The target is Immunity protein 70 from Actinomycetes.

Target sequence: MGLMLFPGDGDVTSPDVSWSYTSFHMFREWLADVEGFTLAEMNGFGGDRAWSSISTTLTPLLDHPDDDGSLTTTQCAVMLPRLEAIIDQFHPEDSDPVLQRRVDDTRQLVTVMKYCLDKGAELLFG

Starting nanobody, numbered sequentially along the chain: QLQLQESGPGLVKPSETLSLTCTVSGGSVTDIGYAWGWIRQPPGKGLEWIGDIISGKYTLYNPSLENRVTISVDTSKNQFSLKLSSVTAADTAVYYCARHRVTYDDELEEDVRGQGTLVTVSS

A model of the two together, with the target as the first chain:
Amino acid sequence: MGLMLFPGDGDVTSPDVSWSYTSFHMFREWLADVEGFTLAEMNGFGGDRAWSSISTTLTPLLDHPDDDGSLTTTQCAVMLPRLEAIIDQFHPEDSDPVLQRRVDDTRQLVTVMKYCLDKGAELLFG
Amino acid sequence: QLQLQESGPGLVKPSETLSLTCTVSGGSVTDIGYAWGWIRQPPGKGLEWIGDIISGKYTLYNPSLENRVTISVDTSKNQFSLKLSSVTAADTAVYYCARHRVTYDDELEEDVRGQGTLVTVSS
Repeated sequence: MGLMLFPGDGDVTSPDVSWSYTSFHMFREWLADVEGFTLAEMNGFGGDRAWSSISTTLTPLLDHPDDDGSLTTTQCAVMLPRLEAIIDQFHPEDSDPVLQRRVDDTRQLVTVMKYCLDKGAELLFG
Repeated sequence: QLQLQESGPGLVKPSETLSLTCTVSGGSVTDIGYAWGWIRQPPGKGLEWIGDIISGKYTLYNPSLENRVTISVDTSKNQFSLKLSSVTAADTAVYYCARHRVTYDDELEEDVRGQGTLVTVSS
């Protein structure tokens, strides 16, 4: 059992992406590293560094409860260009299976977020 | 220094399409962390948000206008454009282009606005 991110459109055929809670935490740690900061240093993750000190468009995903809530279509639209740039950065033939898993998860998240924009649906945490 | 300049016809006939272009200098319409928007102010009324294009890729529109509005970008000219179809006298307004910055509280906040251009819808 774990976390699923899915469109709030009531359609069971809609795309989704899921992790164990541990894997989601590790995914967010990786995104923070890509963005140039350490997640464990931040408020809410055991540190005391303020989120206002971080320059990234990914804050809505990184500073979010991992067990409920949502992201709006605006938040998804704002994050999408950076998530796509990250996929392109690591897209080459990489033999690192952990990195490949992170890139694949990012790609699936992009697919779900694009679907949310197309449907006008929020992205739910469940 | 970022600068925005609106251009386009000042007079549009009813039922036709209003078309405006914003030329961006001192920045790029594809910059991550920014959105490029259109706002209007009808005579004697408040500002009304029309829409934004995020980093040159993803559009968000005011729901009241979304069936008539298209925002697009021309990256080779570093411009973004507004098309508003089927105009009426109610669309007479000063139209502004703007850059919005993504804030750390997850909102779009205007940080640069053009001078504005009056578009009159009249037969």

All structures and binding effects here are computed predictions, not measurements.

The first design makes Y58A in CDR2 of the starting nanobody, the initial reference. Tyr58 lies against target Leu80, Pro81, Glu84, Lys114 and Leu117 and hydrogen-bonds to Glu84. The predicted effect on binding is strongly unfavorable. The variant has no reliable placement on the target, probably because a methyl group replaces neither the ring's packing nor its hydrogen bond.

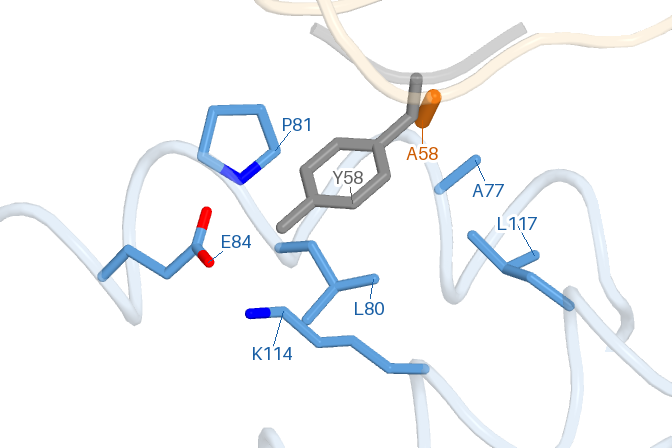
Y58A laid onto the reference pose, with the old side chain gray, the new one orange, and target residues including Leu80, Glu84 and Leu117 blue. The close-ups each come from a single predicted structure, whose polar contacts are dashed; the text goes by what most predictions agree on, which may be fewer bonds.

Y58H puts a different ring against the same target patch around Pro81 and Glu84. This change sharply decreases predicted affinity. No convincing complex emerges, which suggests that the smaller, more polar histidine cannot match tyrosine's reach. Tyr58 stays.

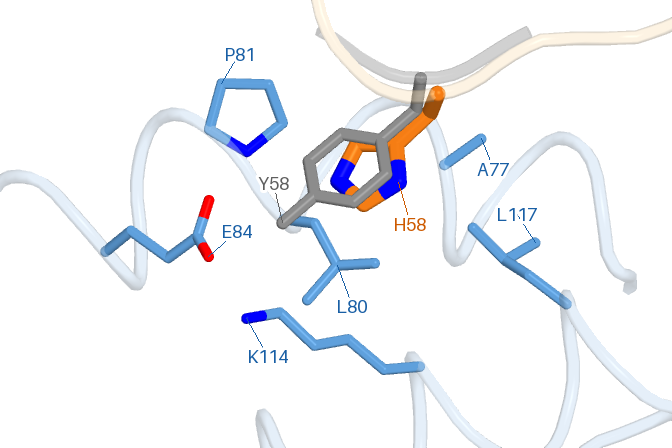
Y58H laid onto the reference pose, near target Pro81, Glu84 and Lys114.

G33Y adds a side chain in CDR1, where Gly33 makes no steady contact with the target. In this variant, predicted recognition is improved over the reference. Tyr33 rests on target loop residues Thr56 and Thr57, and this added packing likely explains the gain. Elsewhere, the backbone of binder Asp105 gains a hydrogen bond to target Gln75, and binder Lys57 comes near the like charge of target Lys114. This design becomes the reference.

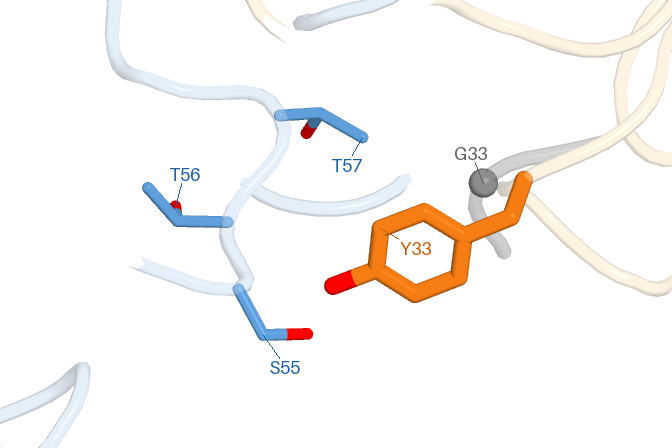
G33Y beside target Ser55, Thr56 and Thr57.

Y104M replaces a CDR3 tyrosine that sits against target Ser52. Predicted binding moves steeply downward. The binding geometry becomes uncertain, perhaps because flexible methionine lacks the flat, rigid face of the ring. Tyr104 is kept.

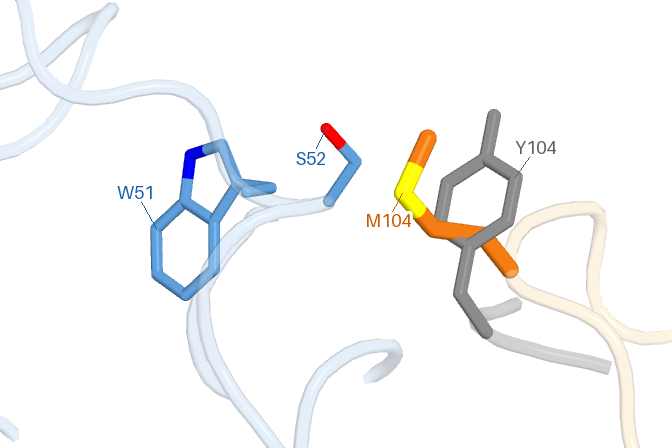
Y104M with target Trp51 and Ser52.

K57E reverses the charge of CDR2 Lys57, which forms a salt bridge with target Glu84 while lying near target Lys114. Should the binder carry it, affinity is expected to fall. Glu57 puts a negative charge beside Glu84, and binder Tyr58 loses its packing against that residue. Trading attraction for repulsion seems to outweigh any relief near Lys114, and Lys57 stays.

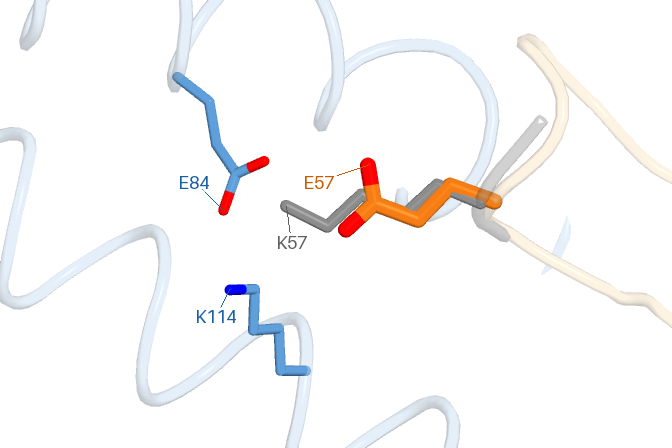
K57E with target Glu84 and Lys114.

I54L moves the branch point of a CDR2 side chain that touches target Ala77 and Val78. The computed call on binding is strongly unfavorable. No dependable pose is found. Since the two residues are alike in size and hydrophobicity, the fit against this helix probably depends on shape, and Ile54 remains.

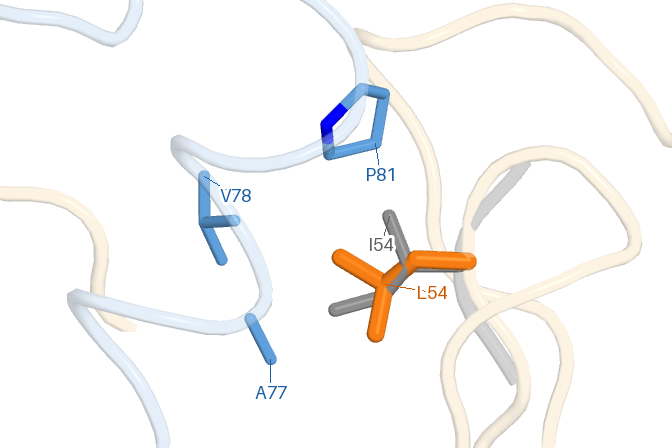
I54L with target Ala77, Val78 and Pro81.

I32K introduces a charge in CDR1, where Ile32 contacts target Pro81 and Arg82. The change greatly decreases the binder's predicted affinity. The variant cannot be placed with confidence. Lysine plausibly gives up compact hydrophobic packing and brings a positive charge toward Arg82, so Ile32 is retained.

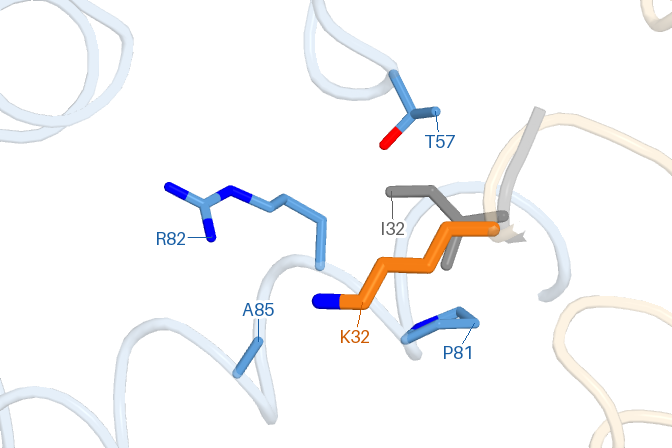
I32K laid onto the reference pose, near target Thr57, Pro81 and Arg82.

S55V alters the small CDR2 serine that meets target Pro81. Modelled recognition of the target is far poorer than in the reference. There is no trustworthy pose to inspect, but branched valine may be too bulky here, or the loop may need the hydroxyl. The binder keeps Ser55.

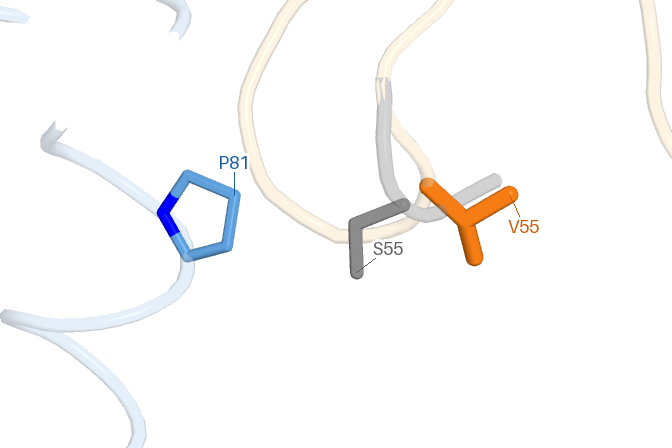
S55V laid onto the reference pose, beside target Pro81.

Y33F removes the hydroxyl from the CDR1 ring resting on target Thr56 and Thr57. The predicted direction for binding is upward. Phe33 keeps those contacts and adds target Ser55. The ring therefore appears to be the useful part, and it may settle against the loop more easily without the hydroxyl. The Phe33 design is now the reference.

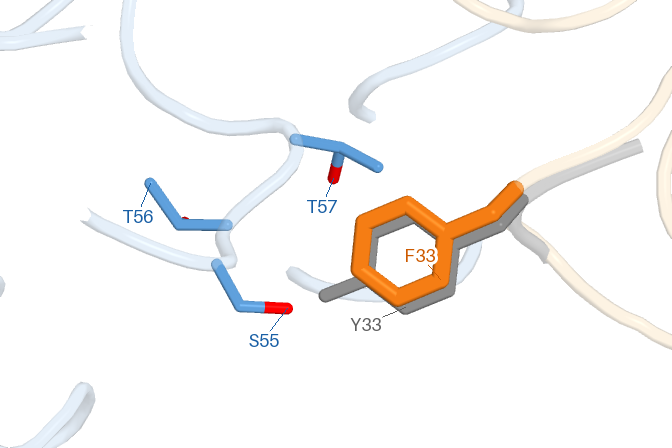
Y33F with target Ser55, Thr56 and Thr57.

K57Y puts a neutral ring in place of the binder lysine that pairs with target Glu84 near Lys114. With this change, affinity is expected to fall sharply. No well-defined complex results. Losing the salt bridge likely contributes, although the contacts do not explain why tyrosine costs more than glutamate does. Lys57 is kept.

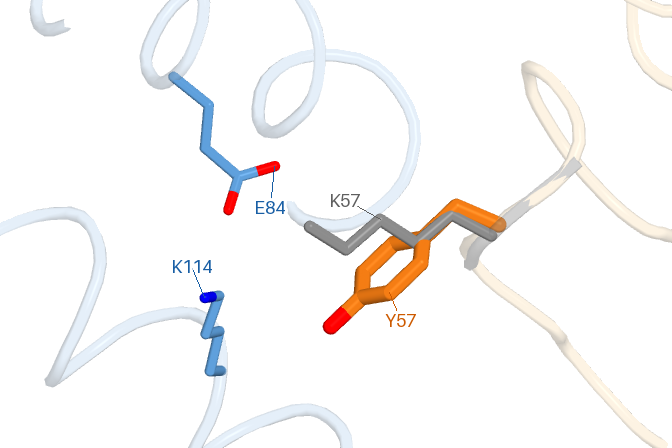
K57Y laid onto the reference pose, near target Glu84 and Lys114.

D106G removes a CDR3 side chain that lies against target Thr57, Pro60, Gln75 and Val78. The predicted effect on binding is favorable. Gly106 only grazes target Pro60, Thr74, Gln75 and Val78, so added packing is not the explanation. Glycine may spare the cost of partly burying a charge, or let the loop sit with less strain. The new reference carries Phe33 and Gly106.

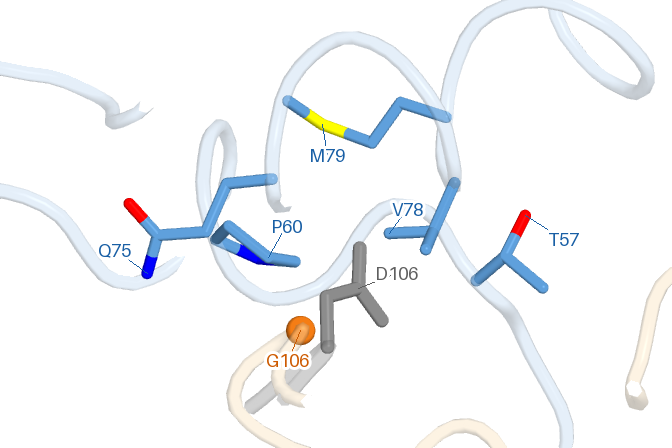
D106G with target Thr57, Pro60, Gln75 and Val78.

F33Q exchanges the CDR1 ring that covers target Ser55, Thr56 and Thr57 for a flexible amide. This change decreases predicted affinity. Gln33 makes no lasting contact, and neighboring binder Ile32 loses its contact with target Thr57. Although this target loop is polar, it seems better served by a ring, and Phe33 stays.

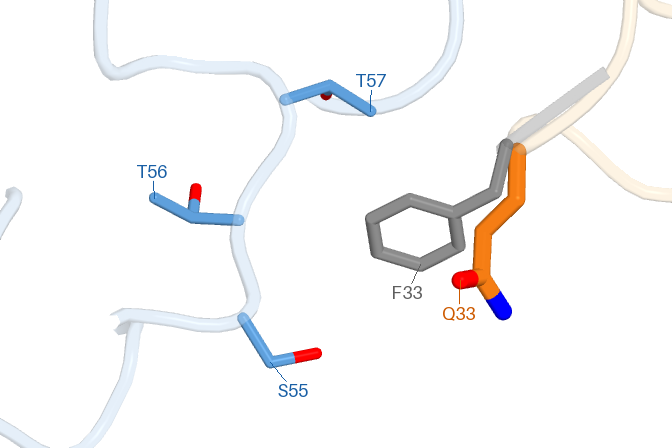
F33Q with target Ser55, Thr56 and Thr57.

Y58D places a short acid where binder Tyr58 spans target Leu80, Pro81, Lys114 and Leu117 and hydrogen-bonds to Glu84. Predicted recognition is far poorer than in the reference. As with alanine and histidine, no reliable pose emerges. Loss of tyrosine's reach is the likely common cause, and aspartate may also repel Glu84. The change is dropped.

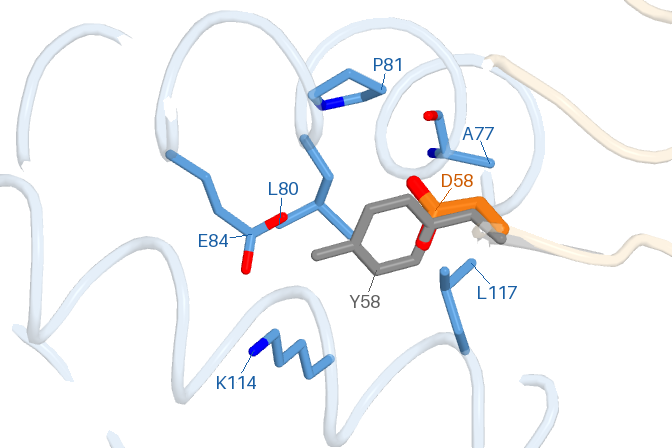
Y58D laid onto the reference pose, near target Leu80, Glu84 and Lys114.

D105M changes a CDR3 residue that hydrogen-bonds to target Gln75 through its backbone. Predicted binding shows no clear movement either way. Met105 keeps the same bond, which is probably why the side chain matters little. The reference retains Asp105.

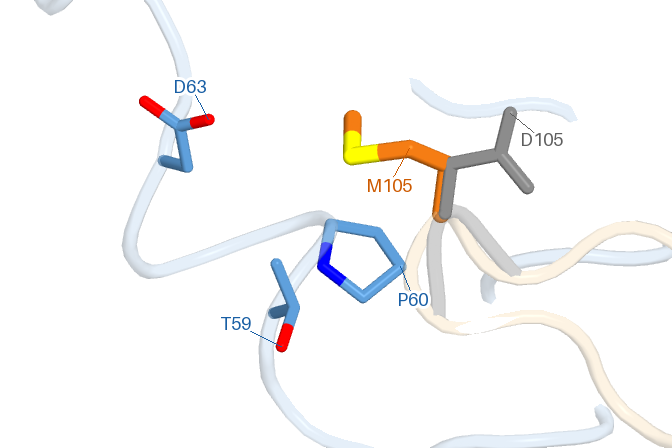
D105M with target Thr59, Pro60 and Asp63.

E107Y replaces a CDR3 glutamate that only brushes target Thr72, Thr74 and Gln75. Should the binder carry it, affinity is expected to hold about steady. Tyr107 likewise just skims Thr74 and Gln75, suggesting a position at the rim of the interface. Glu107 remains.

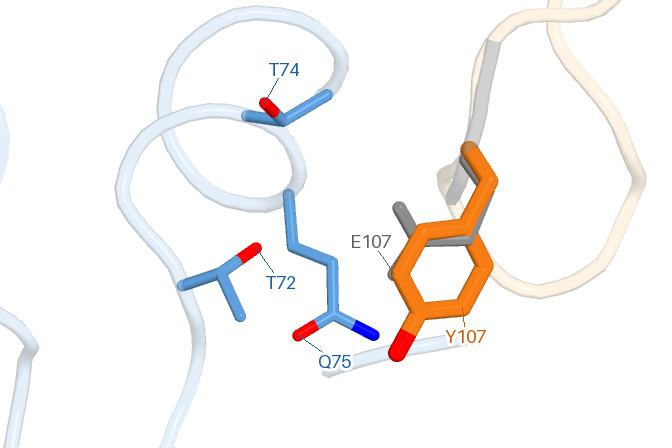
E107Y with target Thr72, Thr74 and Gln75.

G106T adds a small branched side chain where binder Gly106 lightly touches target Pro60, Thr74, Gln75 and Val78. The computed call on binding is unfavorable. Thr106 presses against Gln75, but binder Asp105 loses its backbone bond to that residue and binder Tyr104 loses contact with target Trp51. The side chain seems to displace its neighbors, and Gly106 stays.

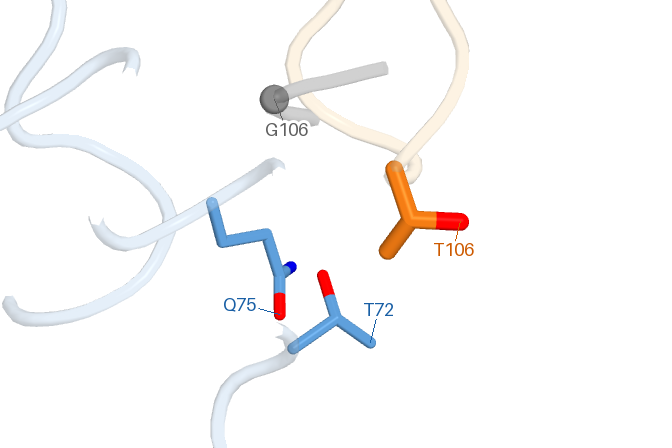
G106T near target Thr72 and Gln75, with the reference binder laid onto the new pose.

G106L puts a larger, hydrophobic side chain at the same CDR3 position, where glycine skims the target around Pro60 and Gln75. The change sharply decreases predicted affinity. Leu106 packs against target Thr57, Pro60, Gln75, Val78 and Met79, yet binder Tyr104 loses contact with target Ser52. As with threonine, local packing apparently comes at the expense of the rest of the loop, and the reference is unchanged.

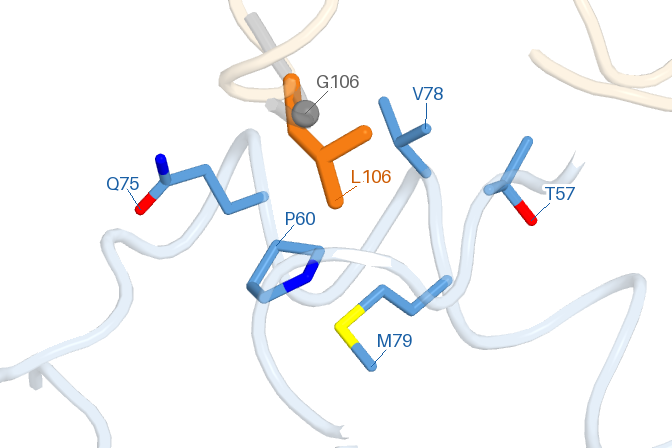
G106L with target Thr57, Pro60, Gln75, Val78 and Met79.

The best design overall is G33F+D106G, which is predicted to bind far better than the starting nanobody and has a confidently modelled interface.

Final sequence: QLQLQESGPGLVKPSETLSLTCTVSGGSVTDIFYAWGWIRQPPGKGLEWIGDIISGKYTLYNPSLENRVTISVDTSKNQFSLKLSSVTAADTAVYYCARHRVTYDGELEEDVRGQGTLVTVSS

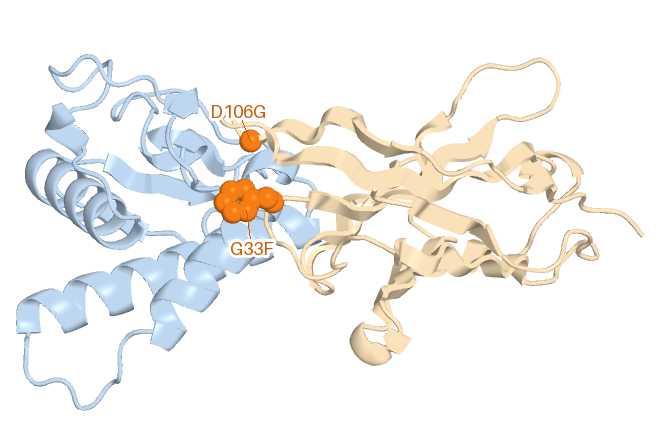
The whole final complex, with the target pale blue, the binder pale orange and the side chains that differ from the start as orange spheres.

The predictions favor a binder whose CDR2 fits closely against the target's helical surface from Ala77 to Glu84. On the binder, that means isoleucine at 54, a small serine at 55, lysine at 57 for the salt bridge to target Glu84, and tyrosine at 58 for broad packing and a hydrogen bond. In CDR1, they favor hydrophobic Ile32 against target Pro81 and Arg82, and a ring at 33, preferably phenylalanine, on the target loop from Ser55 to Thr57. In CDR3, they favor Tyr104 against target Trp51 and Ser52, with glycine at 106. Binder Leu60, Val102 and Leu108 also contact the target but are untested, while positions 105 and 107 each tolerate the one change tried.

The changes to avoid, on these predictions, are shrinking binder Tyr58, removing the rings at 33 or 104, losing the positive charge at 57 or adding one at 32, and filling position 106, even when that adds contacts. Modest changes in CDR2 also call for caution, since I54L and S55V both carry large predicted losses.